The starting design was a 125-residue nanobody directed at the ribosome-associated translation inhibitor RaiA from the Patescibacteria group. The target sequence may represent a single domain of that protein.

Target: MNINIKGTGIELIPEIYNYLSKKLSALGKFVTDDDTGACANVEIGKTTNKQKNGEIFFTEINFTVRGIDSRVKAYGDSLMSSMDKAKDLALEKLRTEKDKLTSH

Starting nanobody: QVQLVETGGGLVQAGGSLRLSCAASGRTSGIEVYAWFRQAPGTEREFVALILDSGITSYADSVKGRFVISRDNDKNMAYLQMNSLKSEDTAIYYCGAVQKGNRRPLQSLFAYDYWGQGTQVTVSS

Residues are numbered sequentially along each chain, without antibody-specific numbering. All structures and binding outcomes here were computed, and none was measured.

The nanobody sat against a strand, loop and helix near the target's N-terminus. In CDR2, T57 paired backbone to backbone with target I3 and I5, while S58 hydrogen-bonded to the I5 backbone. Binder L50, L52 and I56 packed against Y17 on the target helix. From CDR3, P105 lay on target E11 and I13, and L106 formed a backbone hydrogen bond with target L12 while resting on P14 and Y17. Binder E32 hydrogen-bonded to target N18, and binder D61 and R103 formed salt bridges with target K6 and E15, respectively.

Each round mutated the parent, meaning the best design up to that point.

## Round 1: S54N and N102I

Binder S54, in CDR2, grazed target N18 and S21, and N102, in CDR3, grazed target P14. Predicted affinity for the S54N/N102I variant fell sharply. No reliable pose emerged, and the parent's faint contacts at these positions did not explain the loss. The starting design remained the parent.

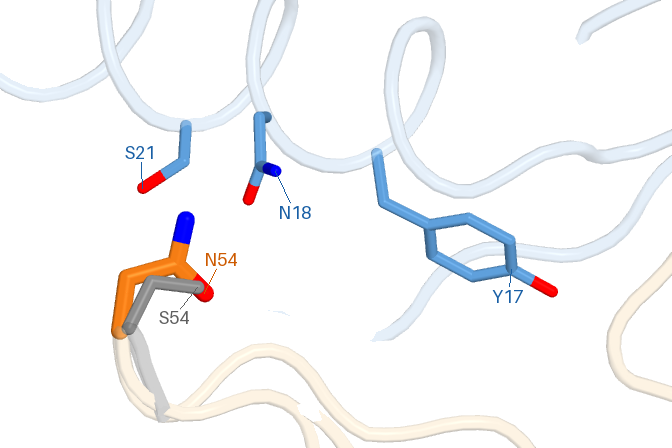
S54N overlaid on the parent's pose near target Y17, N18 and S21, with the old side chain gray, the new one orange and target residues blue. Each close-up shows one of several predicted models, with close polar atoms joined by dashes; the text goes by what most predictions agree on, which may be fewer bonds.

## Round 2: S54N and V98A

S54N, beside target N18 and S21, was now paired with V98A, at a CDR3 position with no lasting target contact. With these mutations, predicted binding improved, and both were carried forward.

N54 hydrogen-bonded to target N18 and S21, probably because its longer amide reached partners that serine could not. A98 stayed off the target. Binder S58 gained packing and a hydrogen bond with target Y17, while the R103 salt bridge disappeared. The contrast with round 1 cast suspicion on N102I, although V98A may also have helped here.

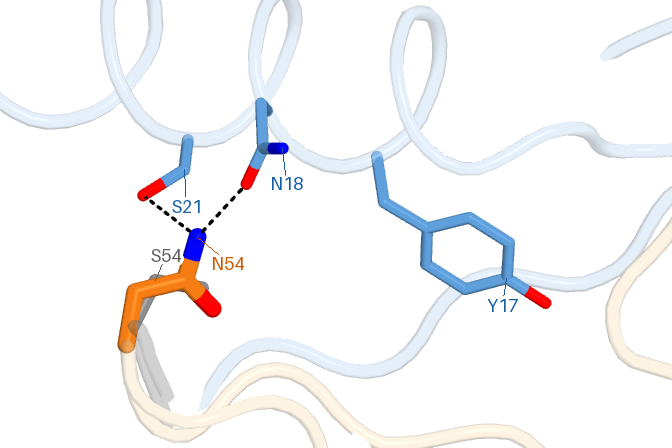
S54N beside target Y17, N18 and S21.

## Round 3: L50P and S58M

In CDR2, L50 packed on target Y17, and S58 hydrogen-bonded to both that tyrosine and the target I5 backbone. The L50P/S58M variant was predicted to engage the target far less strongly than the parent did.

P50 lost contact, and M58 traded the hydrogen bonds for packing on target I5 and L12. Binder I56 also left Y17, and E32 and N54 lost their bonds to target N18. New hydrophobic contact apparently could not compensate for a loosened hold on the helix.

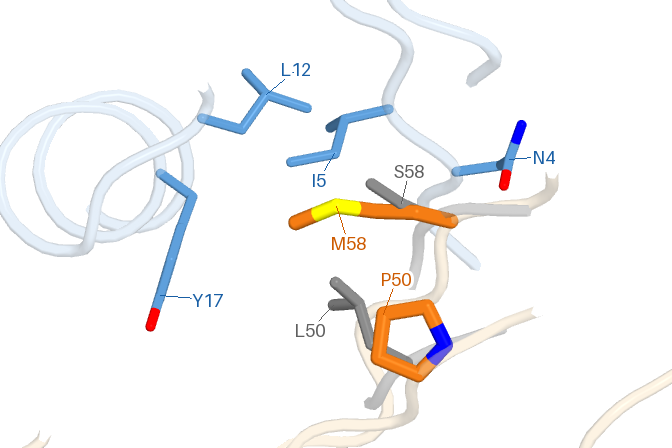
S58M and L50P with target N4, I5, L12 and Y17.

## Round 4: L52I and R103I

Binder L52 packed on target Y17, while R103 only brushed target I13 and P14. Predicted affinity for the L52I/R103I variant dropped steeply. Both isoleucines kept the contacts of the residues they replaced, so the contacts offered no explanation. Altered side-chain branching or the lost positive charge may have mattered.

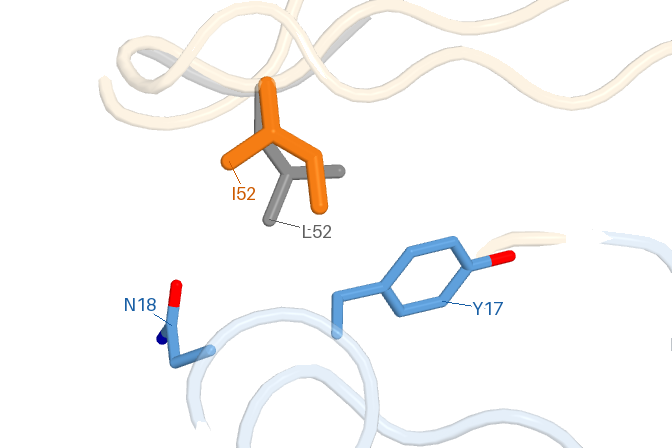
L52I next to target Y17 and N18.

## Round 5: R104M and P105V

In CDR3, R104 lightly touched target I13 and P14, and P105 packed on target E11 and I13. With R104M and P105V, modelled binding weakened greatly, and the binder could not be placed with confidence. Proline restricts the backbone, so its removal may have loosened CDR3, but the arginine's loss could also have been responsible.

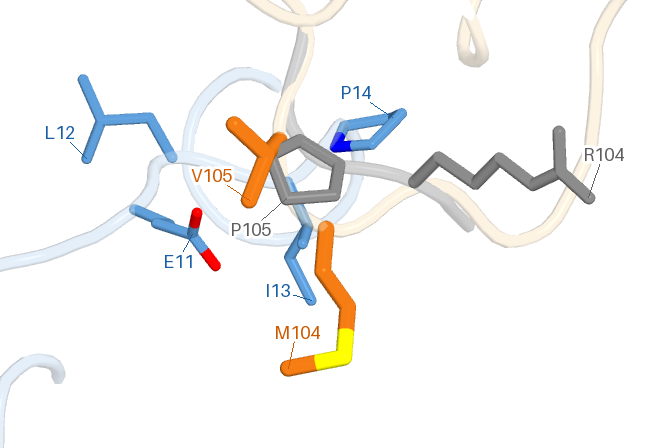
P105V and R104M overlaid on the parent's pose near target E11, L12, I13 and P14.

## Round 6: L50Y and L106P

Binder L50 and L106 both contacted target Y17, and L106 also packed on target P14 and bonded to the L12 backbone. The L50Y/L106P variant was expected to bind much less strongly than the parent. It had no dependable pose. Tyrosine may have crowded the site, while proline, which lacks a backbone NH, may have disrupted the pairing with the target loop.

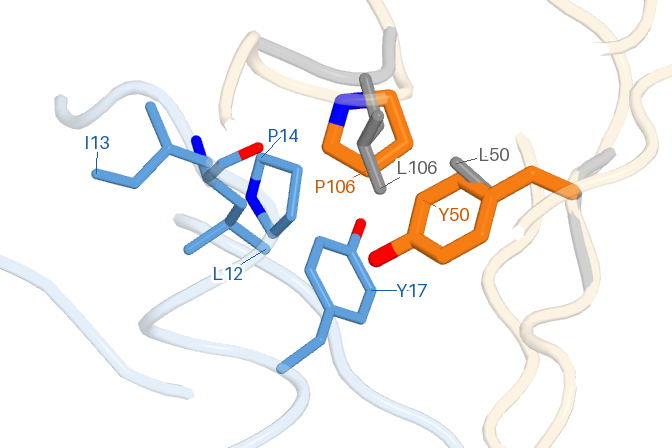
L106P and L50Y overlaid on the parent's pose near target L12, I13, P14 and Y17.

## Round 7: G55A and L106S

G55, in CDR2, skimmed target I3, while L106 lay against target P14 and Y17. Predicted affinity for the G55A/L106S variant went down heavily, and its placement was uncertain. Serine offers little nonpolar surface to cover those rings. Alanine may also have strained a CDR2 turn that relied on glycine's flexibility.

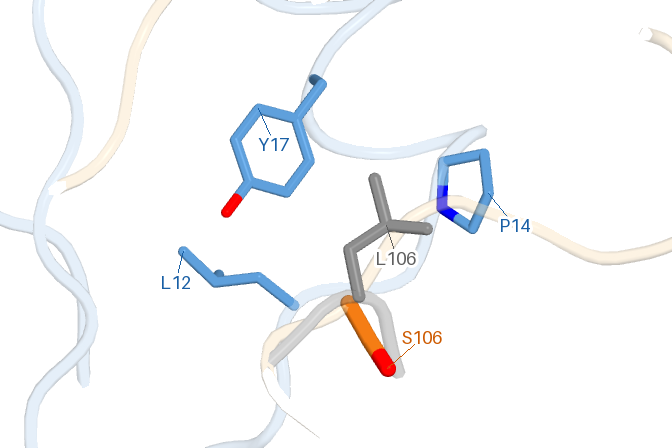
L106S overlaid on the parent's pose near target L12, P14 and Y17.

## Round 8: L52R and Q107S

Binder L52 rested on target Y17, which Q107 in CDR3 touched only marginally. With L52R and Q107S, predicted binding became far weaker, and no convincing pose was found. A long, charged arginine plausibly fitted poorly among the hydrophobic residues around the tyrosine, though Q107S was not tested separately.

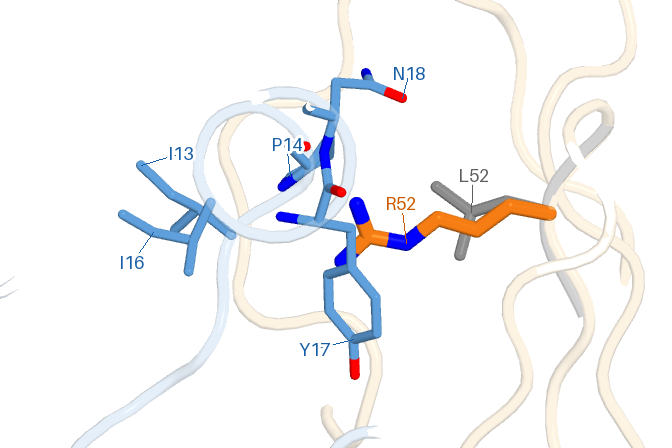
L52R overlaid on the parent's pose near target P14, Y17 and N18.

## Round 9: S108R and L109V

Neither S108 nor L109, both in CDR3, made steady contact with the target. The S108R/L109V variant was predicted to engage the target more strongly than the parent did, and it became the new parent.

R108 formed a salt bridge with target E11, while V109 remained out of contact. Binder N102 gained packing on target P14, and I56 lost its packing on target I5. Arginine's reach and charge suited the acidic loop residue, making the bridge a likely contributor, although the two mutations were not separated.

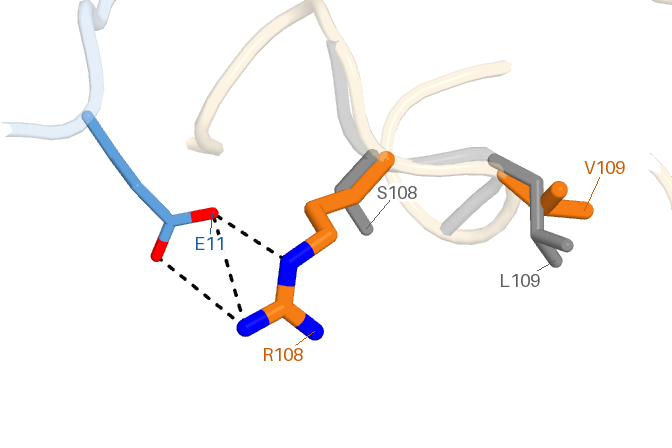
S108R and L109V with target E11.

## Round 10: P105L and L106V

Binder P105 covered target E11 and I13, and L106 held target L12, P14 and Y17. Predicted affinity for the P105L/L106V variant declined markedly.

V106 retained leucine's contacts, while L105 packed on target E11 and L12, leaving I13. Some contacts appeared, including the R103 salt bridge with target E15, but binder N54, S58 and K64 lost hydrogen bonds to target S21, Y17 and N41, respectively. Reshaping CDR3 may therefore have shifted the fit well beyond that loop.

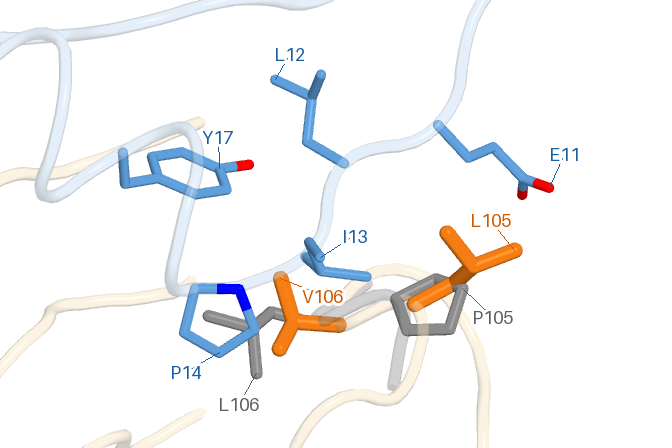
L106V and P105L with target E11, L12, I13, P14 and Y17.

## Round 11: S58L and L106K

Binder S58 hydrogen-bonded to target I5 and Y17, and L106 packed on target P14 and Y17. With S58L and L106K, computed binding weakened severely, leaving no trustworthy pose. Leucine could not supply serine's hydroxyl, and lysine brought a charge to a largely nonpolar contact. Either could have accounted for the result.

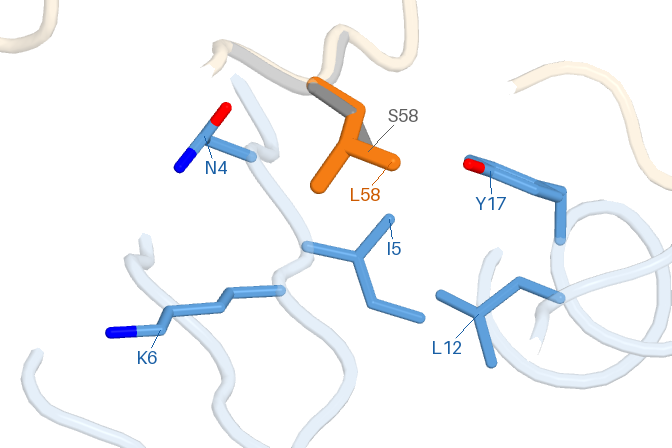
S58L overlaid on the parent's pose near target I5, L12 and Y17.

## Round 12: E32Y and D53W

E32, in CDR1, hydrogen-bonded to target N18, while D53, in CDR2, had no persistent target contact. The E32Y/D53W variant was predicted to bind more strongly than the parent, and both mutations were kept.

Y32 preserved the bond to N18 and added packing on target P14, as suits a side chain with both a ring and a hydroxyl. W53 made no steady contact, so any contribution was probably indirect. Binder I56 regained target I5, while N54 lost its bond to N18 and N102 its packing on P14.

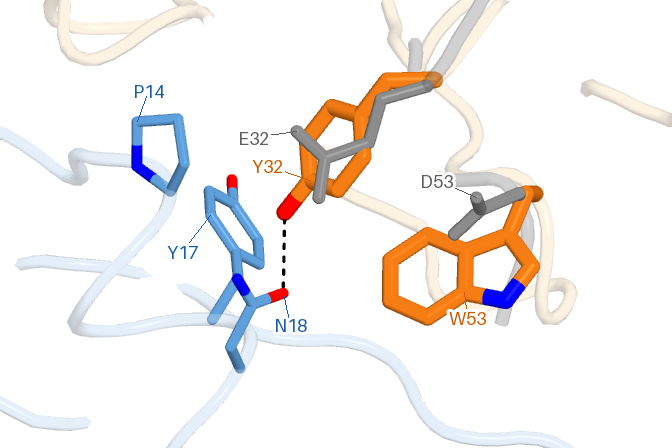
E32Y and D53W with target P14, Y17 and N18.

## Round 13: L50R and S58A

Binder L50 packed on target Y17, and S58 linked that residue to the target I5 backbone. Predicted affinity for the L50R/S58A variant fell a long way, with no credible pose. Alanine is small but lacks serine's hydroxyl, and arginine introduced length and charge beside Y17, so both sets of contacts may have suffered.

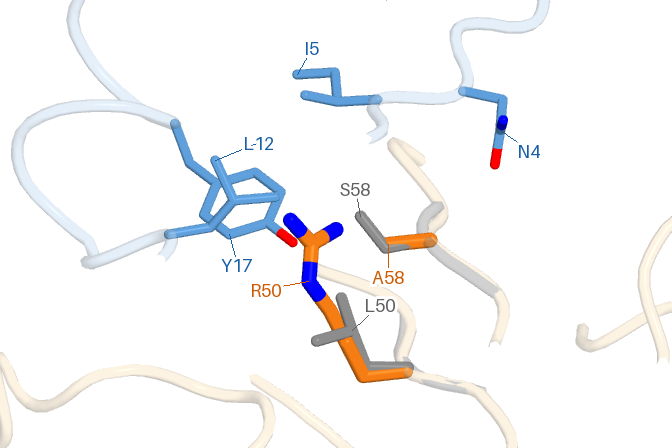
S58A and L50R overlaid on the parent's pose near target I5, L12 and Y17.

## Round 14: W53F and S58V

Binder W53 had no regular target contact, whereas S58 hydrogen-bonded to target I5 and Y17. With W53F and S58V, predicted binding weakened.

F53 also stayed off the target. V58 packed on I5 and Y17 without the hydrogen bonds, and binder L50 and I56 lost their packing on Y17. As in round 3, a nonpolar residue at 58 seemed a poor substitute for the hydroxyl, although W53F may have shared in the decline.

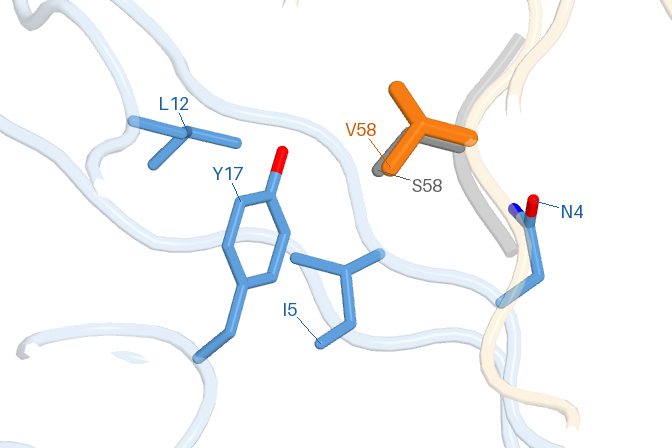
S58V with target N4, I5, L12 and Y17.

## Round 15: Y32Q and R104G

Binder Y32 packed on target P14 and bonded to N18, while R104 grazed the target from L12 to P14. The Y32Q/R104G variant was modelled as engaging the target far less strongly than the parent did.

Q32 made only glancing contact with P14 and N18, and G104 stayed peripheral. New contacts from binder S58 and Q107 to target Y17 did not compensate. Losing tyrosine's packing and hydrogen bond probably hurt, and glycine may have made CDR3 too flexible.

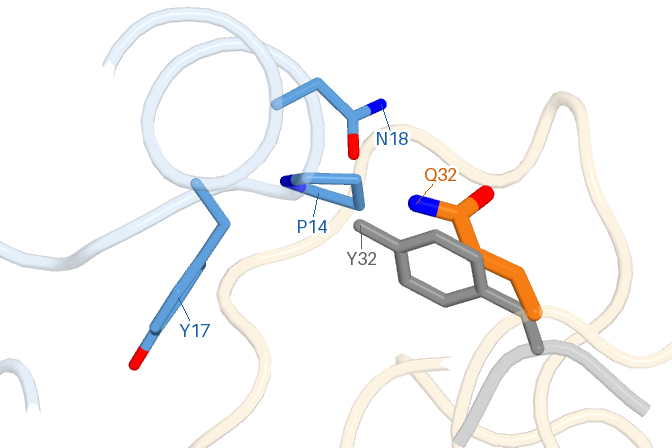
Y32Q beside target P14, Y17 and N18.

## Round 16: I56T and R104Q

I56, in CDR2, packed on target I3, I5, Y17 and S21, while R104 lay at the edge of the target loop. Predicted affinity for the I56T/R104Q variant dropped substantially, and no pose was well supported. Threonine, smaller and more polar, probably filled the space between strand and helix poorly. However, every variant lacking R104 had fared badly, so the arginine may have mattered more than its contacts suggested.

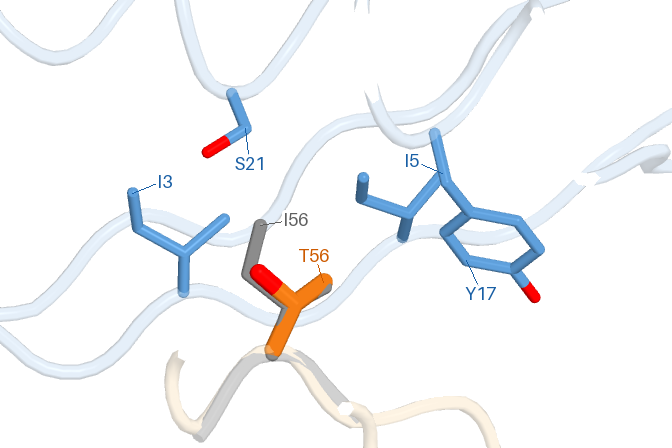
I56T overlaid on the parent's pose near target I3, I5, Y17 and S21.

## Round 17: S58R and L106N

Binder S58 bonded to target I5 and Y17, and L106 contacted target L12, P14 and Y17. With S58R and L106N, expected binding was far weaker, and the binder's position was unresolved. Arginine was probably too large for serine's place, and asparagine too polar to reproduce leucine's packing.

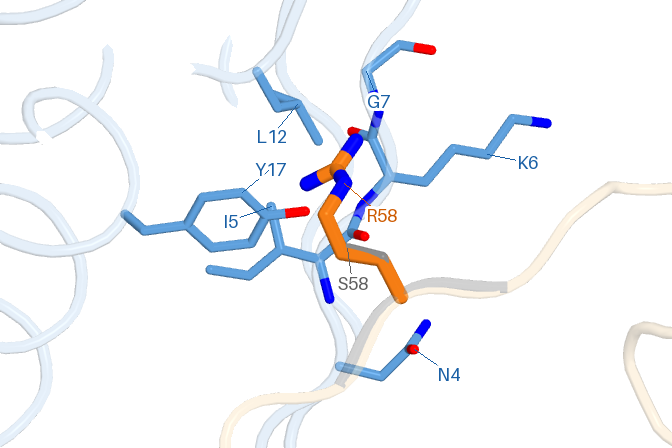
S58R overlaid on the parent's pose near target I5, K6, L12 and Y17.

## The resulting design

The best design overall came from round 12 and carried E32Y, D53W, S54N, V98A, S108R and L109V. Its predicted binding was far better than that of the starting design, and its interface was modelled with confidence.

Final nanobody: QVQLVETGGGLVQAGGSLRLSCAASGRTSGIYVYAWFRQAPGTEREFVALILWNGITSYADSVKGRFVISRDNDKNMAYLQMNSLKSEDTAIYYCGAAQKGNRRPLQRVFAYDYWGQGTQVTVSS

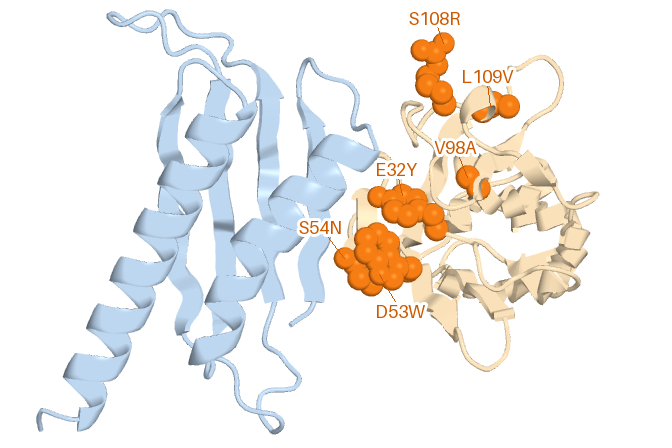
The whole final complex, with the target pale blue, the binder pale orange and side chains that differ from the start shown as orange spheres.

The predictions favored a binder that surrounded target Y17 with aliphatic side chains: leucines at 50, 52 and 106, and isoleucine at 56. Backbone pairing flanked this cluster, from binder T57 to target I3 and I5 and from binder L106 to target L12, with binder P105 resting on the target loop. Position 58 appeared to need a small hydroxyl-bearing residue that could bond to both the target I5 backbone and Y17.

Around the rim, the favored designs placed tyrosine at 32 against target P14 and N18, asparagine at 54 beside target S21, and arginine at 108 opposite target E11, while retaining D61 opposite target K6. Because mutations came in pairs, these preferences remained inferences. The predictions argued against putting charged, polar or proline residues into the aliphatic cluster, replacing S58, or disturbing R104 and P105, and even conservative swaps at 52 and 106 appeared only in much poorer variants.